The target is an archaeal DUF2283 domain-containing protein.

Target sequence: MTEDDGDGVTARYYEAGGERVLTFERDGRTAALAQNSEGYAMVTVRPDPDGDELERYYGFDMALDHAAERLGVHVADLPVPDEAADMGM

Starting binder sequence: SDEERFRRDVERIREGIEELLELAEELVESGAADDPVVEEIWDAIQDLIDLLARMAAVEDEADRRRRKRLADSAYYAIWLLRELLDELLNQ

Predicted starting complex, target first:
Amino acid sequence: MTEDDGDGVTARYYEAGGERVLTFERDGRTAALAQNSEGYAMVTVRPDPDGDELERYYGFDMALDHAAERLGVHVADLPVPDEAADMGM
Amino acid sequence: SDEERFRRDVERIREGIEELLELAEELVESGAADDPVVEEIWDAIQDLIDLLARMAAVEDEADRRRRKRLADSAYYAIWLLRELLDELLNQ
């Protein structure tokens, strides 16, 4: 698990249950990006790691934009761990 | 207008999907890729069709950011799948 703090945004990356999971948190608000570890898989955006899918995207940048919108920050403010940098198709 | 641009994007994405379906059919007929690879490509194209349906259902003009994200995702998928299909057909 990797954690990074930028502009009050905490990021965590882990793999569990056959998924790659990247979670962002700011001021008690969360957004999670999840991608199946096998095959061709879109990145889903959820309110939290166990939440229902809000939307799914082919590109990591689109998923990050959605997460940034939920947290009220700019995409550039999201601290993306190196382990997650290749998420997306 | 924004609505005219949106409708134009929907139509262009639909046309892109039709092109991808033609390439996928060509890949199947050529026998150039294994069945599991072909199945994953079909699944990816189906996901793209579903994305277009969700995009076309966004009727609130105030949700321009969502419309743009969905359109950008669809254009990216078309580019990715075209590159993949072209590569497989030329192996």
């Amino acid at each position: 698990m990797t954690e990074d703090d930028g502009d009050g945004v905490t990021a965590r990356y882990y793999e569990a249950g056959g998924e790659r999971v990247l979670t962002f948190e700011r001021d008690g608000r969360t957004a999670a990006l999840a991608q199946n570890s096998e095959g061709y898989a879109m990145v889903t955006v959820r309110p939290d790691p166990d939440g229902d899918e809000l939307e799914r995207y082919y590109g990591f940048d689109m998923a990050l934009d959605h997460a940034a919108e939920r947290l009220g920050v700019h995409v550039a403010d999201l601290p993306v761990p190196d382990e997650a940098a290749d998420m997306g198709m | 207008s924004d609505e005219e641009r949106f409708r134009r994007d929907v139509e262009r994405i639909r046309e892109g999907i039709e092109e991808l379906l033609e390439l996928a059919e060509e890949l199947v007929e050529s026998g150039a890729a294994d069945d599991p690879v072909v199945e994953e490509i079909w699944d990816a194209i189906q996901d793209l069709i579903d994305l277009l349906a969700r995009m076309a259902a966004v009727e609130d003009e105030a949700d321009r950011r969502r419309r743009k994200r969905l359109a950008d995702s669809a254009y990216y998928a078309i580019w990715l799948l075209r590159e993949l299909l072209d590569e497989l057909l030329n192996q």

All structures and effects on binding described here are computed predictions, not measurements.

Trial 1. If we introduce L51F, R54M, R69D and L70A into the starting binder, should we expect it to improve?

Result: No, expect a steep decline. The variant has no reliable modelled pose. In the starting design, binder R69 in helix 3 forms salt bridges with target D65 and E69, and R54 in helix 2 forms one with target E55. Both positive charges disappear, and the new aspartate probably repels the acids that arginine attracted. The starting design remains the running best.

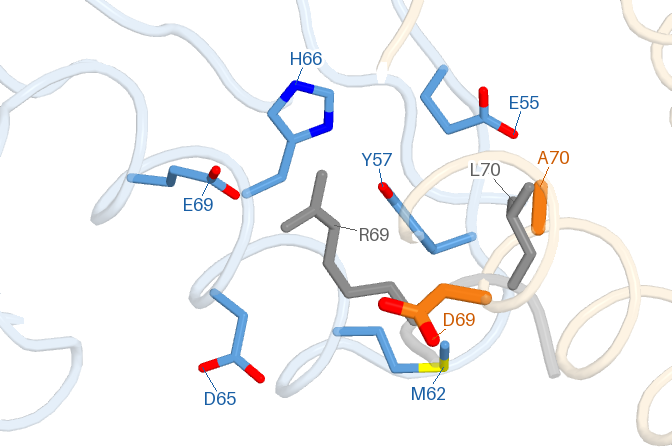
R69D and L70A near target E55, Y57, D65 and E69, with old side chains in gray, new ones in orange and target residues in blue. In every panel, a dashed line is a polar contact in that particular model; the text goes by what most predictions agree on, which may be fewer bonds.

Trial 2. Which direction does predicted binding move with E40G, L48F, S73M and L84P?

Result: Sharply downward, and no convincing complex emerges. Binder S73 hydrogen-bonds to the backbone of target Y58 and lies against target M62, a close fit that may not admit the longer, nonpolar methionine. Glycine and proline could also destabilize helices 2 and 3, so the cause may lie partly in the binder's own fold.

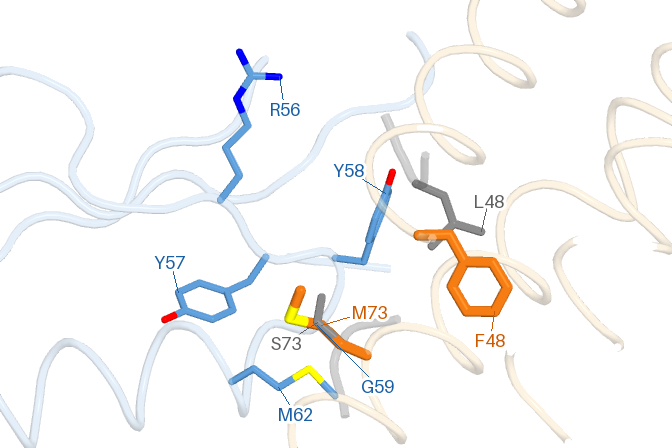
S73M and L48F with target Y57, Y58, G59 and M62.

Trial 3. How would binding to the target shift if the binder took on R65W, L70H and Y76I?

Result: It would likely weaken greatly, and the binder can no longer be placed with confidence. Tryptophan cannot reproduce the salt bridge from binder R65 to target D65. The other substitutions alter L70, which rests on target E55, and Y76, which covers target Y58, G59, M62 and M89. Their separate effects are unknown.

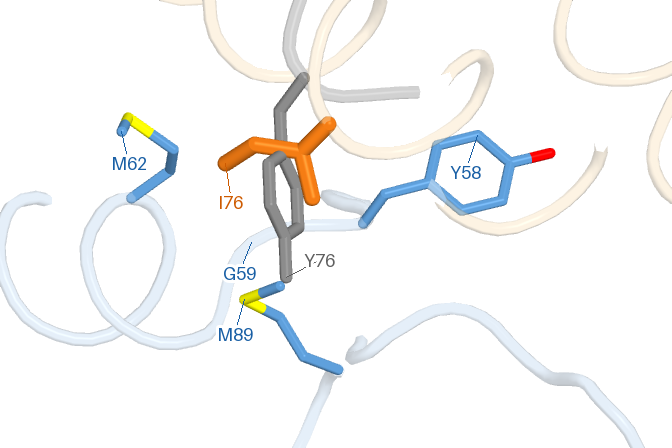
Y76I with target Y58, G59, M62 and M89.

Trial 4. Predict the consequence of E40A, S73E, Y76R and E83R for target engagement.

Result: Probably much weaker engagement, with no dependable pose. Binder S73 and Y76 both face the largely nonpolar surface around target Y58 and M62. Burying charged side chains there is a plausible cost, since they must give up contact with water. Binder E40 and E83 have little or no target contact to lose.

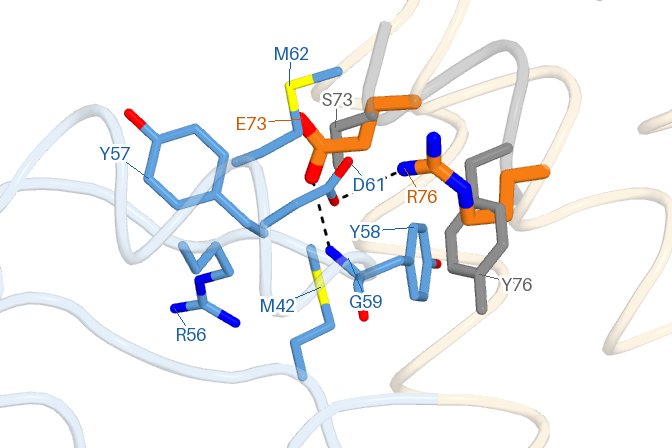
S73E and Y76R with target Y58, G59, D61 and M62.

Trial 5. If we introduce E40D, L51Y, R54F and L70E, should we expect the binder to improve?

Result: No, expect a large decline. The binding position becomes uncertain. Target E55 loses its salt-bridge partner, binder R54, while the leucine beside it at binder position 70 becomes an acid, which could turn attraction into repulsion. L51Y also adds bulk where the binder meets target Y58.

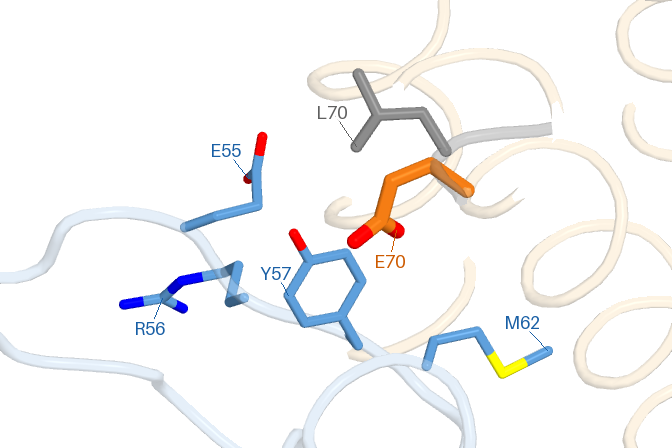
L70E laid onto the earlier design's pose, with target E55, R56, Y57 and M62.

Trial 6. Which direction does predicted binding move with A44G, R69S, D72N and L84E?

Result: Far downward, without a trustworthy pose. Besides pairing with target D65 and E69, binder R69 hydrogen-bonds to target Y57 and lies along target H66. Serine is too short and uncharged to do the same work. That loss is a likely contributor, although glycine at binder position 44 may also loosen helix 2.

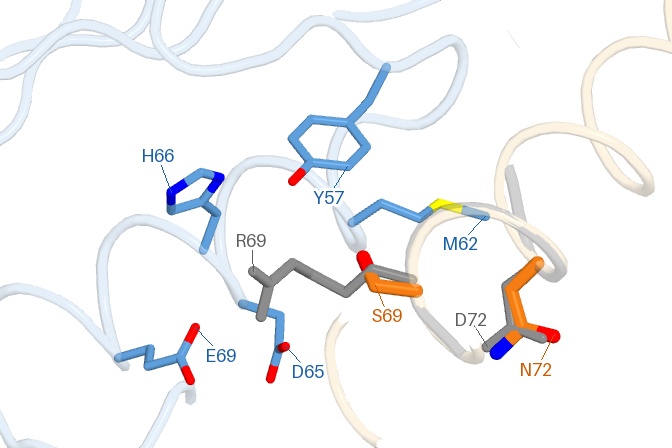
R69S and D72N laid onto the earlier design's pose, with target Y57, M62, D65 and E69.

Trial 7. How would binding shift if the binder took on D2E, L51I and A77G?

Result: It would probably not shift. Binder I51 keeps leucine's contact with target Y58 and also reaches target M42, while G77 only grazes the Y58 ring that alanine pressed against. A small gain and a small loss may cancel, or neither may matter much. Binder position 2 stays off the interface. These substitutions are not carried forward.

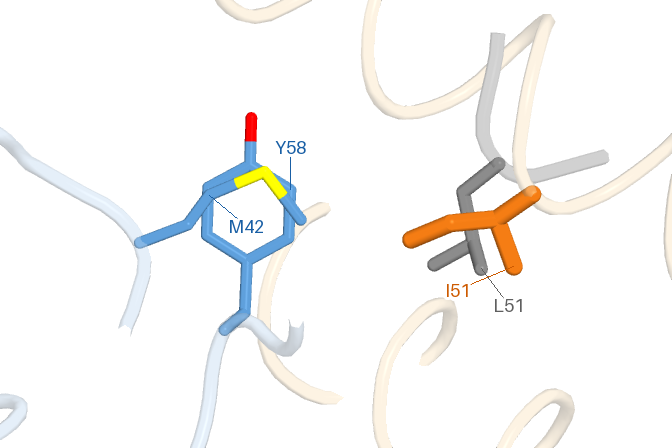
L51I with target M42 and Y58.

Trial 8. Predict the consequence of L51I, E61S, D72E and L84I for target engagement.

Result: Probably weaker engagement. Binder I51 again touches target M42 and Y58, E72 retains the contact with target M62, and I84 newly meets target Y40. Binder position 61, in a loop, has no lasting contact either way. The contacts do not explain the decline, and the starting design is still the running best.

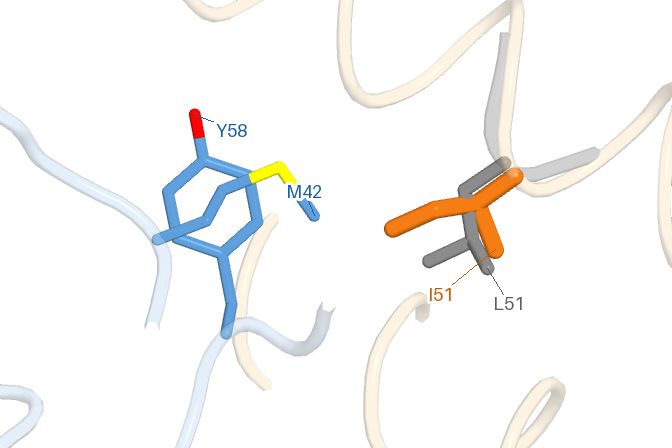
L51I beside target M42 and Y58.

Trial 9. If we introduce E40D, R54N and A77V, should we expect the binder to improve?

Result: No, expect a severe decline, with no credible bound arrangement. Neutral asparagine cannot replace the salt bridge from binder R54 to target E55. Binder A77 already sits against target Y58, so a branched valine may crowd that ring. Either change could account for the loss.

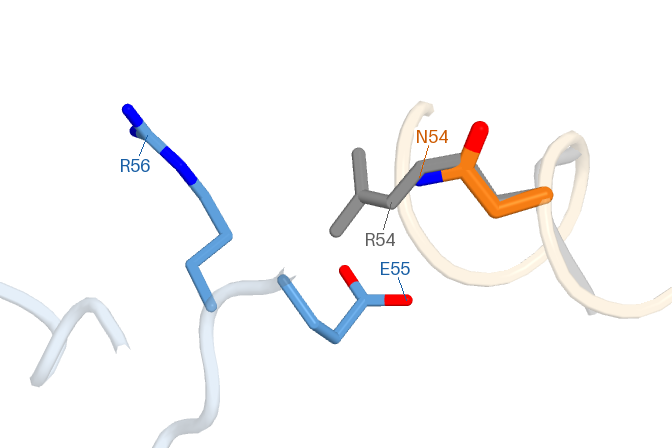
R54N laid onto the earlier design's pose, with target E55 and R56.

Trial 10. Which direction does predicted binding move with E40R, D47L and R54Y?

Result: Steeply downward, and the pose is unresolved. Binder E40 makes only glancing contact with target Y40, as D47 does with target M42 and Y58. The clearest sacrifice is again the bridge from binder R54 to target E55. Methionine, phenylalanine, asparagine and tyrosine at this position all accompany large predicted losses, suggesting that the charge matters.

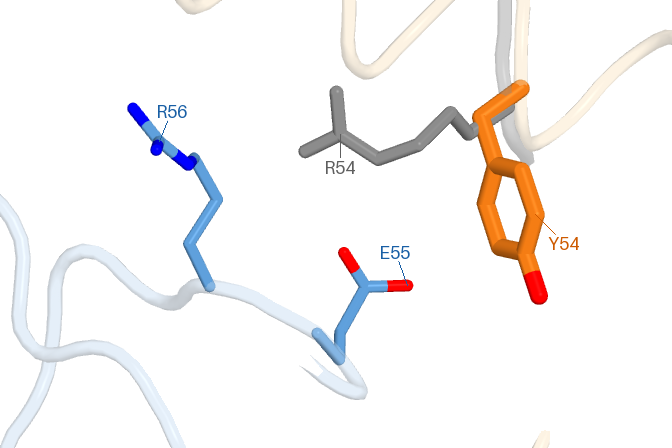
R54Y laid onto the earlier design's pose, with target E55 and R56.

Trial 11. How would binding shift if the binder took on D9S, E40R, L51I and E87R?

Result: It would likely weaken. Binder R40 brushes target E38 and Y40 without forming a salt bridge, and I51 rests on target Y58 just as leucine does. Binder positions 9 and 87 remain out of steady contact. Nothing in these contacts accounts for the drop, and the running best is unchanged.

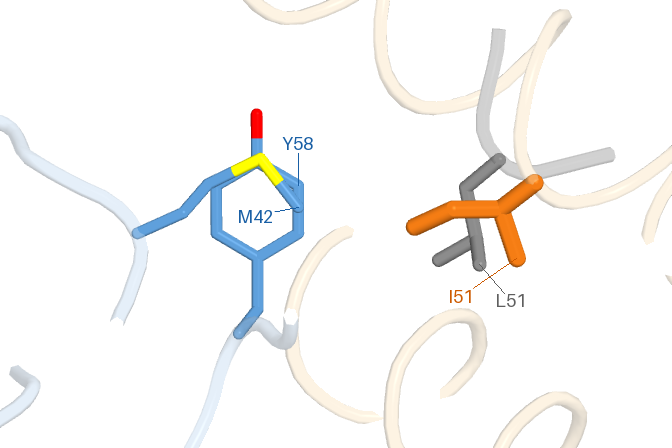
L51I with target M42 and Y58 nearby.

Trial 12. Predict the consequence of A44F, L48I and Y76V for target engagement.

Result: Probably stronger engagement. Binder position 44 trades a backbone hydrogen bond to target Y58 for packing against it, and binder D47 gains a hydrogen bond to the same tyrosine. Meanwhile, binder positions 48 and 51 lose touch with Y58, and V76 keeps Y58 but gives up target G59, M62 and M89. The new aromatic contact and hydrogen bond may outweigh these losses, though no substitution is tested alone. All three are carried forward in the new running best.

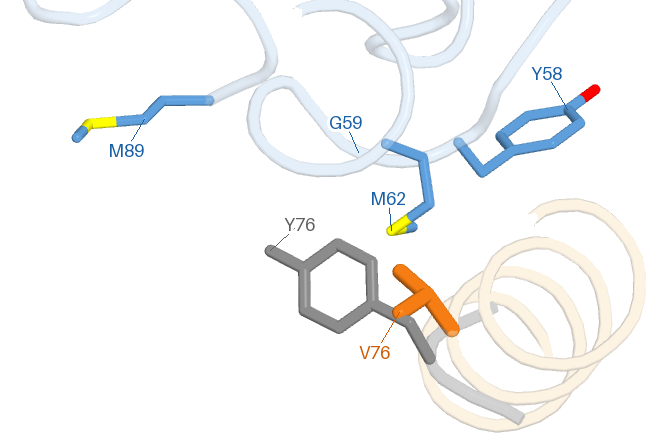
Y76V with target Y58, G59, M62 and M89.

Trial 13. If we introduce E22R, E40R, V76F and A77G into the running best, should we expect it to improve?

Result: Yes, improvement is expected. Binder F76 extends beyond target Y58 to G59 and M62, covering nonpolar surface that valine misses. Binder R40 now forms a salt bridge with target E38, where glutamate offered a like charge. G77 eases away from target Y58, perhaps leaving room for closer packing elsewhere: binder D47 and L51 gain contact with target M42, and S73 with target M62. Binder R22 has no steady target contact. The credit belongs to the set, which is carried forward as the running best.

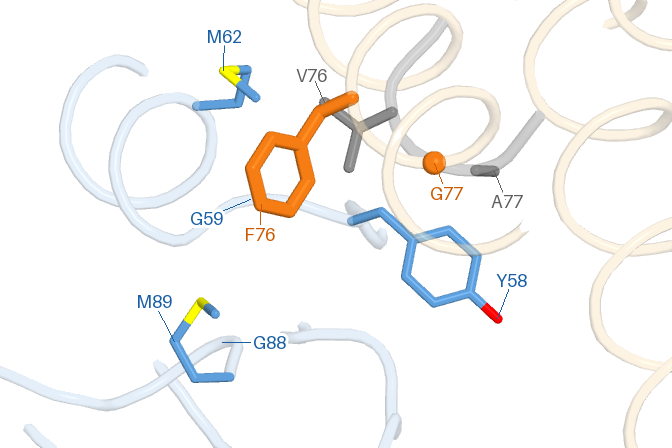
V76F and A77G with target Y58, G59, M62 and M89.

Trial 14. Which direction does predicted binding move with F44W, R54N and L70K?

Result: Strongly downward. In the running best, binder R54 bridges to target E53 and E55, whereas asparagine scarcely reaches E55. Binder K70 makes its own salt bridge to E55, but this does not rescue the variant. Binder W44 still lies on target Y58, yet L51 loses target M42 and F76 loses target M62, so disturbed packing may add to the cost.

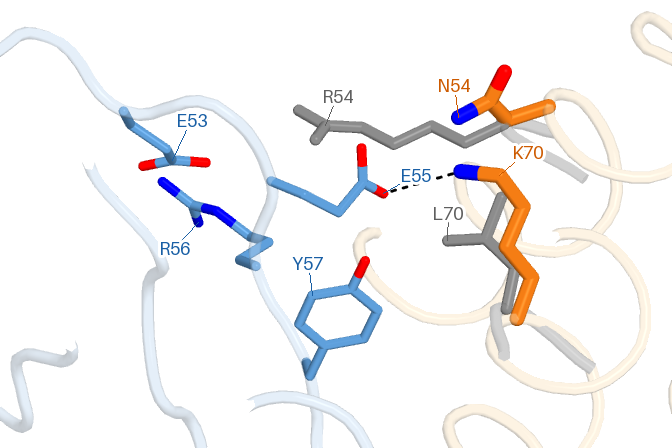
R54N and L70K with target E53, E55, R56 and Y57.

Trial 15. How would binding shift if the binder took on F44L, R65N and L84R?

Result: It would likely weaken a great deal. Binder N65 loses arginine's salt bridge to target D65 and only skims target E69. Binder L44 keeps contact with target Y58, adds a backbone hydrogen bond to it and reaches target Y40, which R84 also meets. However, binder D47 no longer hydrogen-bonds to Y58. The lost polar interactions plausibly count for more than the added contacts.

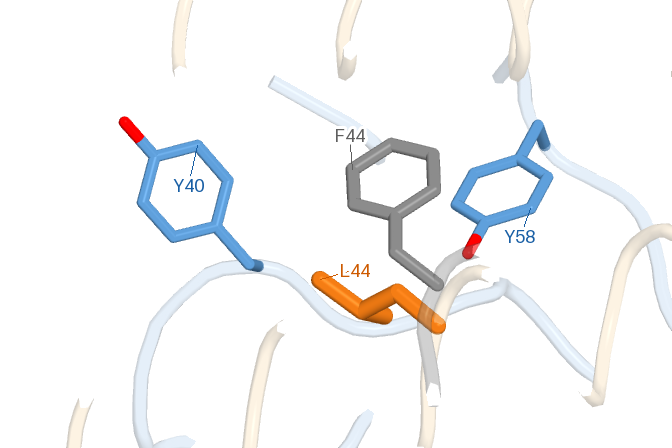
F44L with target Y40 and Y58.

Trial 16. Predict the consequence of F44A, A62E, F76Y and G77A for target engagement.

Result: Probably far weaker engagement. Three of these restore starting residues. Binder A44 hardly touches target Y58, and Y76 exchanges target M62 for packing and a backbone hydrogen bond at target M89. Binder A77 and L51 settle against Y58 again, while D47 loses both that tyrosine and target M42. Binder E62, in a loop, makes no lasting contact. The pattern suggests that positions 44, 47, 76 and 77 work together around Y58.

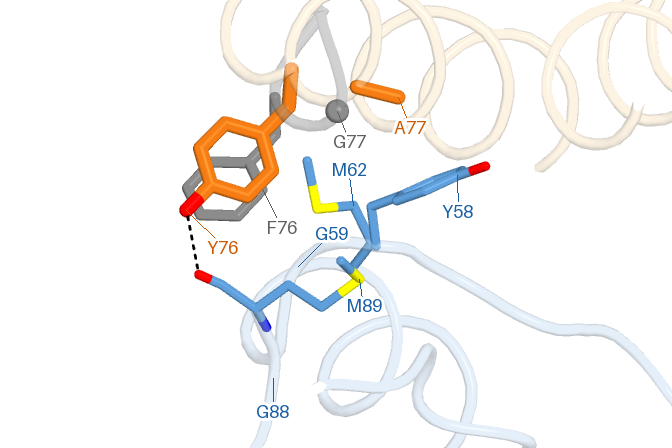
F76Y and G77A with target Y58, G59, M62 and M89.

Trial 17. If we introduce E3R, D9S, F44A and D72E, should we expect the binder to improve?

Result: No, expect a decline. Binder A44 has a backbone hydrogen bond to target Y58 in place of phenylalanine's packing. Binder E72 stays on target M62, but F76 loses that contact, and positions 3 and 9 remain off the interface. Binder D47's hydrogen bond to Y58 disappears, as it does with leucine or alanine at position 44 in the preceding trials, hinting that an aromatic ring there helps maintain it.

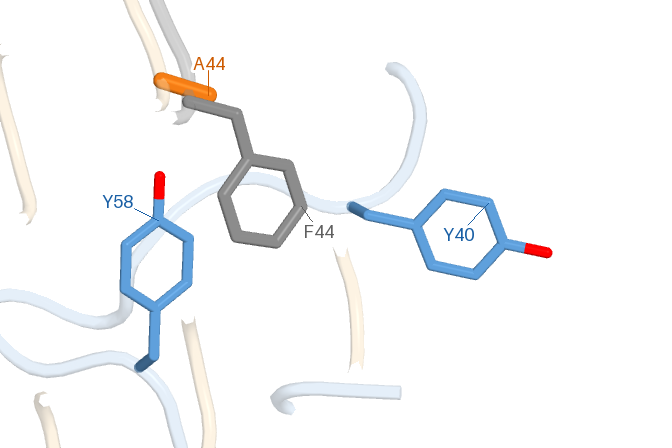
F44A with target Y40 and Y58.

The overall best is the design from trial 13, which differs from the start by E22R, E40R, A44F, L48I, Y76F and A77G. Its modelled interface is confident, and it is predicted to bind far better than the starting design.

Final binder sequence: SDEERFRRDVERIREGIEELLRLAEELVESGAADDPVVERIWDFIQDIIDLLARMAAVEDEADRRRRKRLADSAYFGIWLLRELLDELLNQ

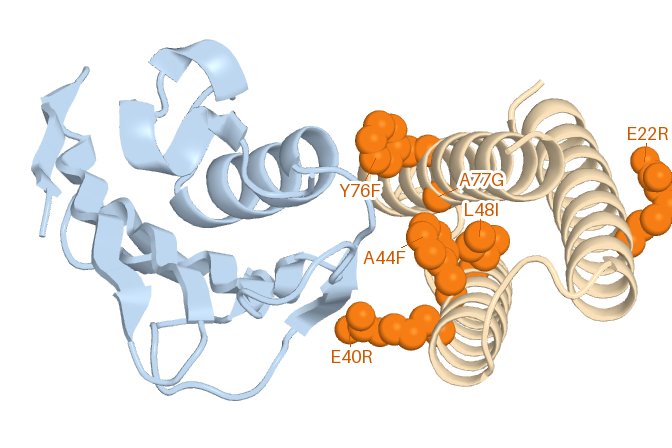
The whole final complex, with the target in pale blue, the binder in pale orange and side chains that differ from the start as orange spheres.

The predictions favor a binder that surrounds target Y58 and covers the neighboring methionines. That means phenylalanine at binder positions 44 and 76, aspartate at 47 to hydrogen-bond to Y58, and a small serine at 73 to bond to its backbone. Binder L51 meets target M42, D72 and F76 meet target M62, and L80 meets target Y40. Position 77 appears best kept small.

Around this patch, the predictions favor arginines facing the target's acids: binder R54 for E53 and E55, R65 for D65, and R69 for D65 and E69, with leucine at binder position 70 resting on target E55. Binder R40 can add a bridge to target E38, although it also appears in variants that fare worse.

The predictions argue against removing the arginines at binder positions 54, 65 and 69, putting acids opposite the target's acids, enlarging position 73, placing charge at 73 and 76, or introducing proline into helix 3. Because every trial combines substitutions, these preferences are inferred from patterns and are not established one residue at a time.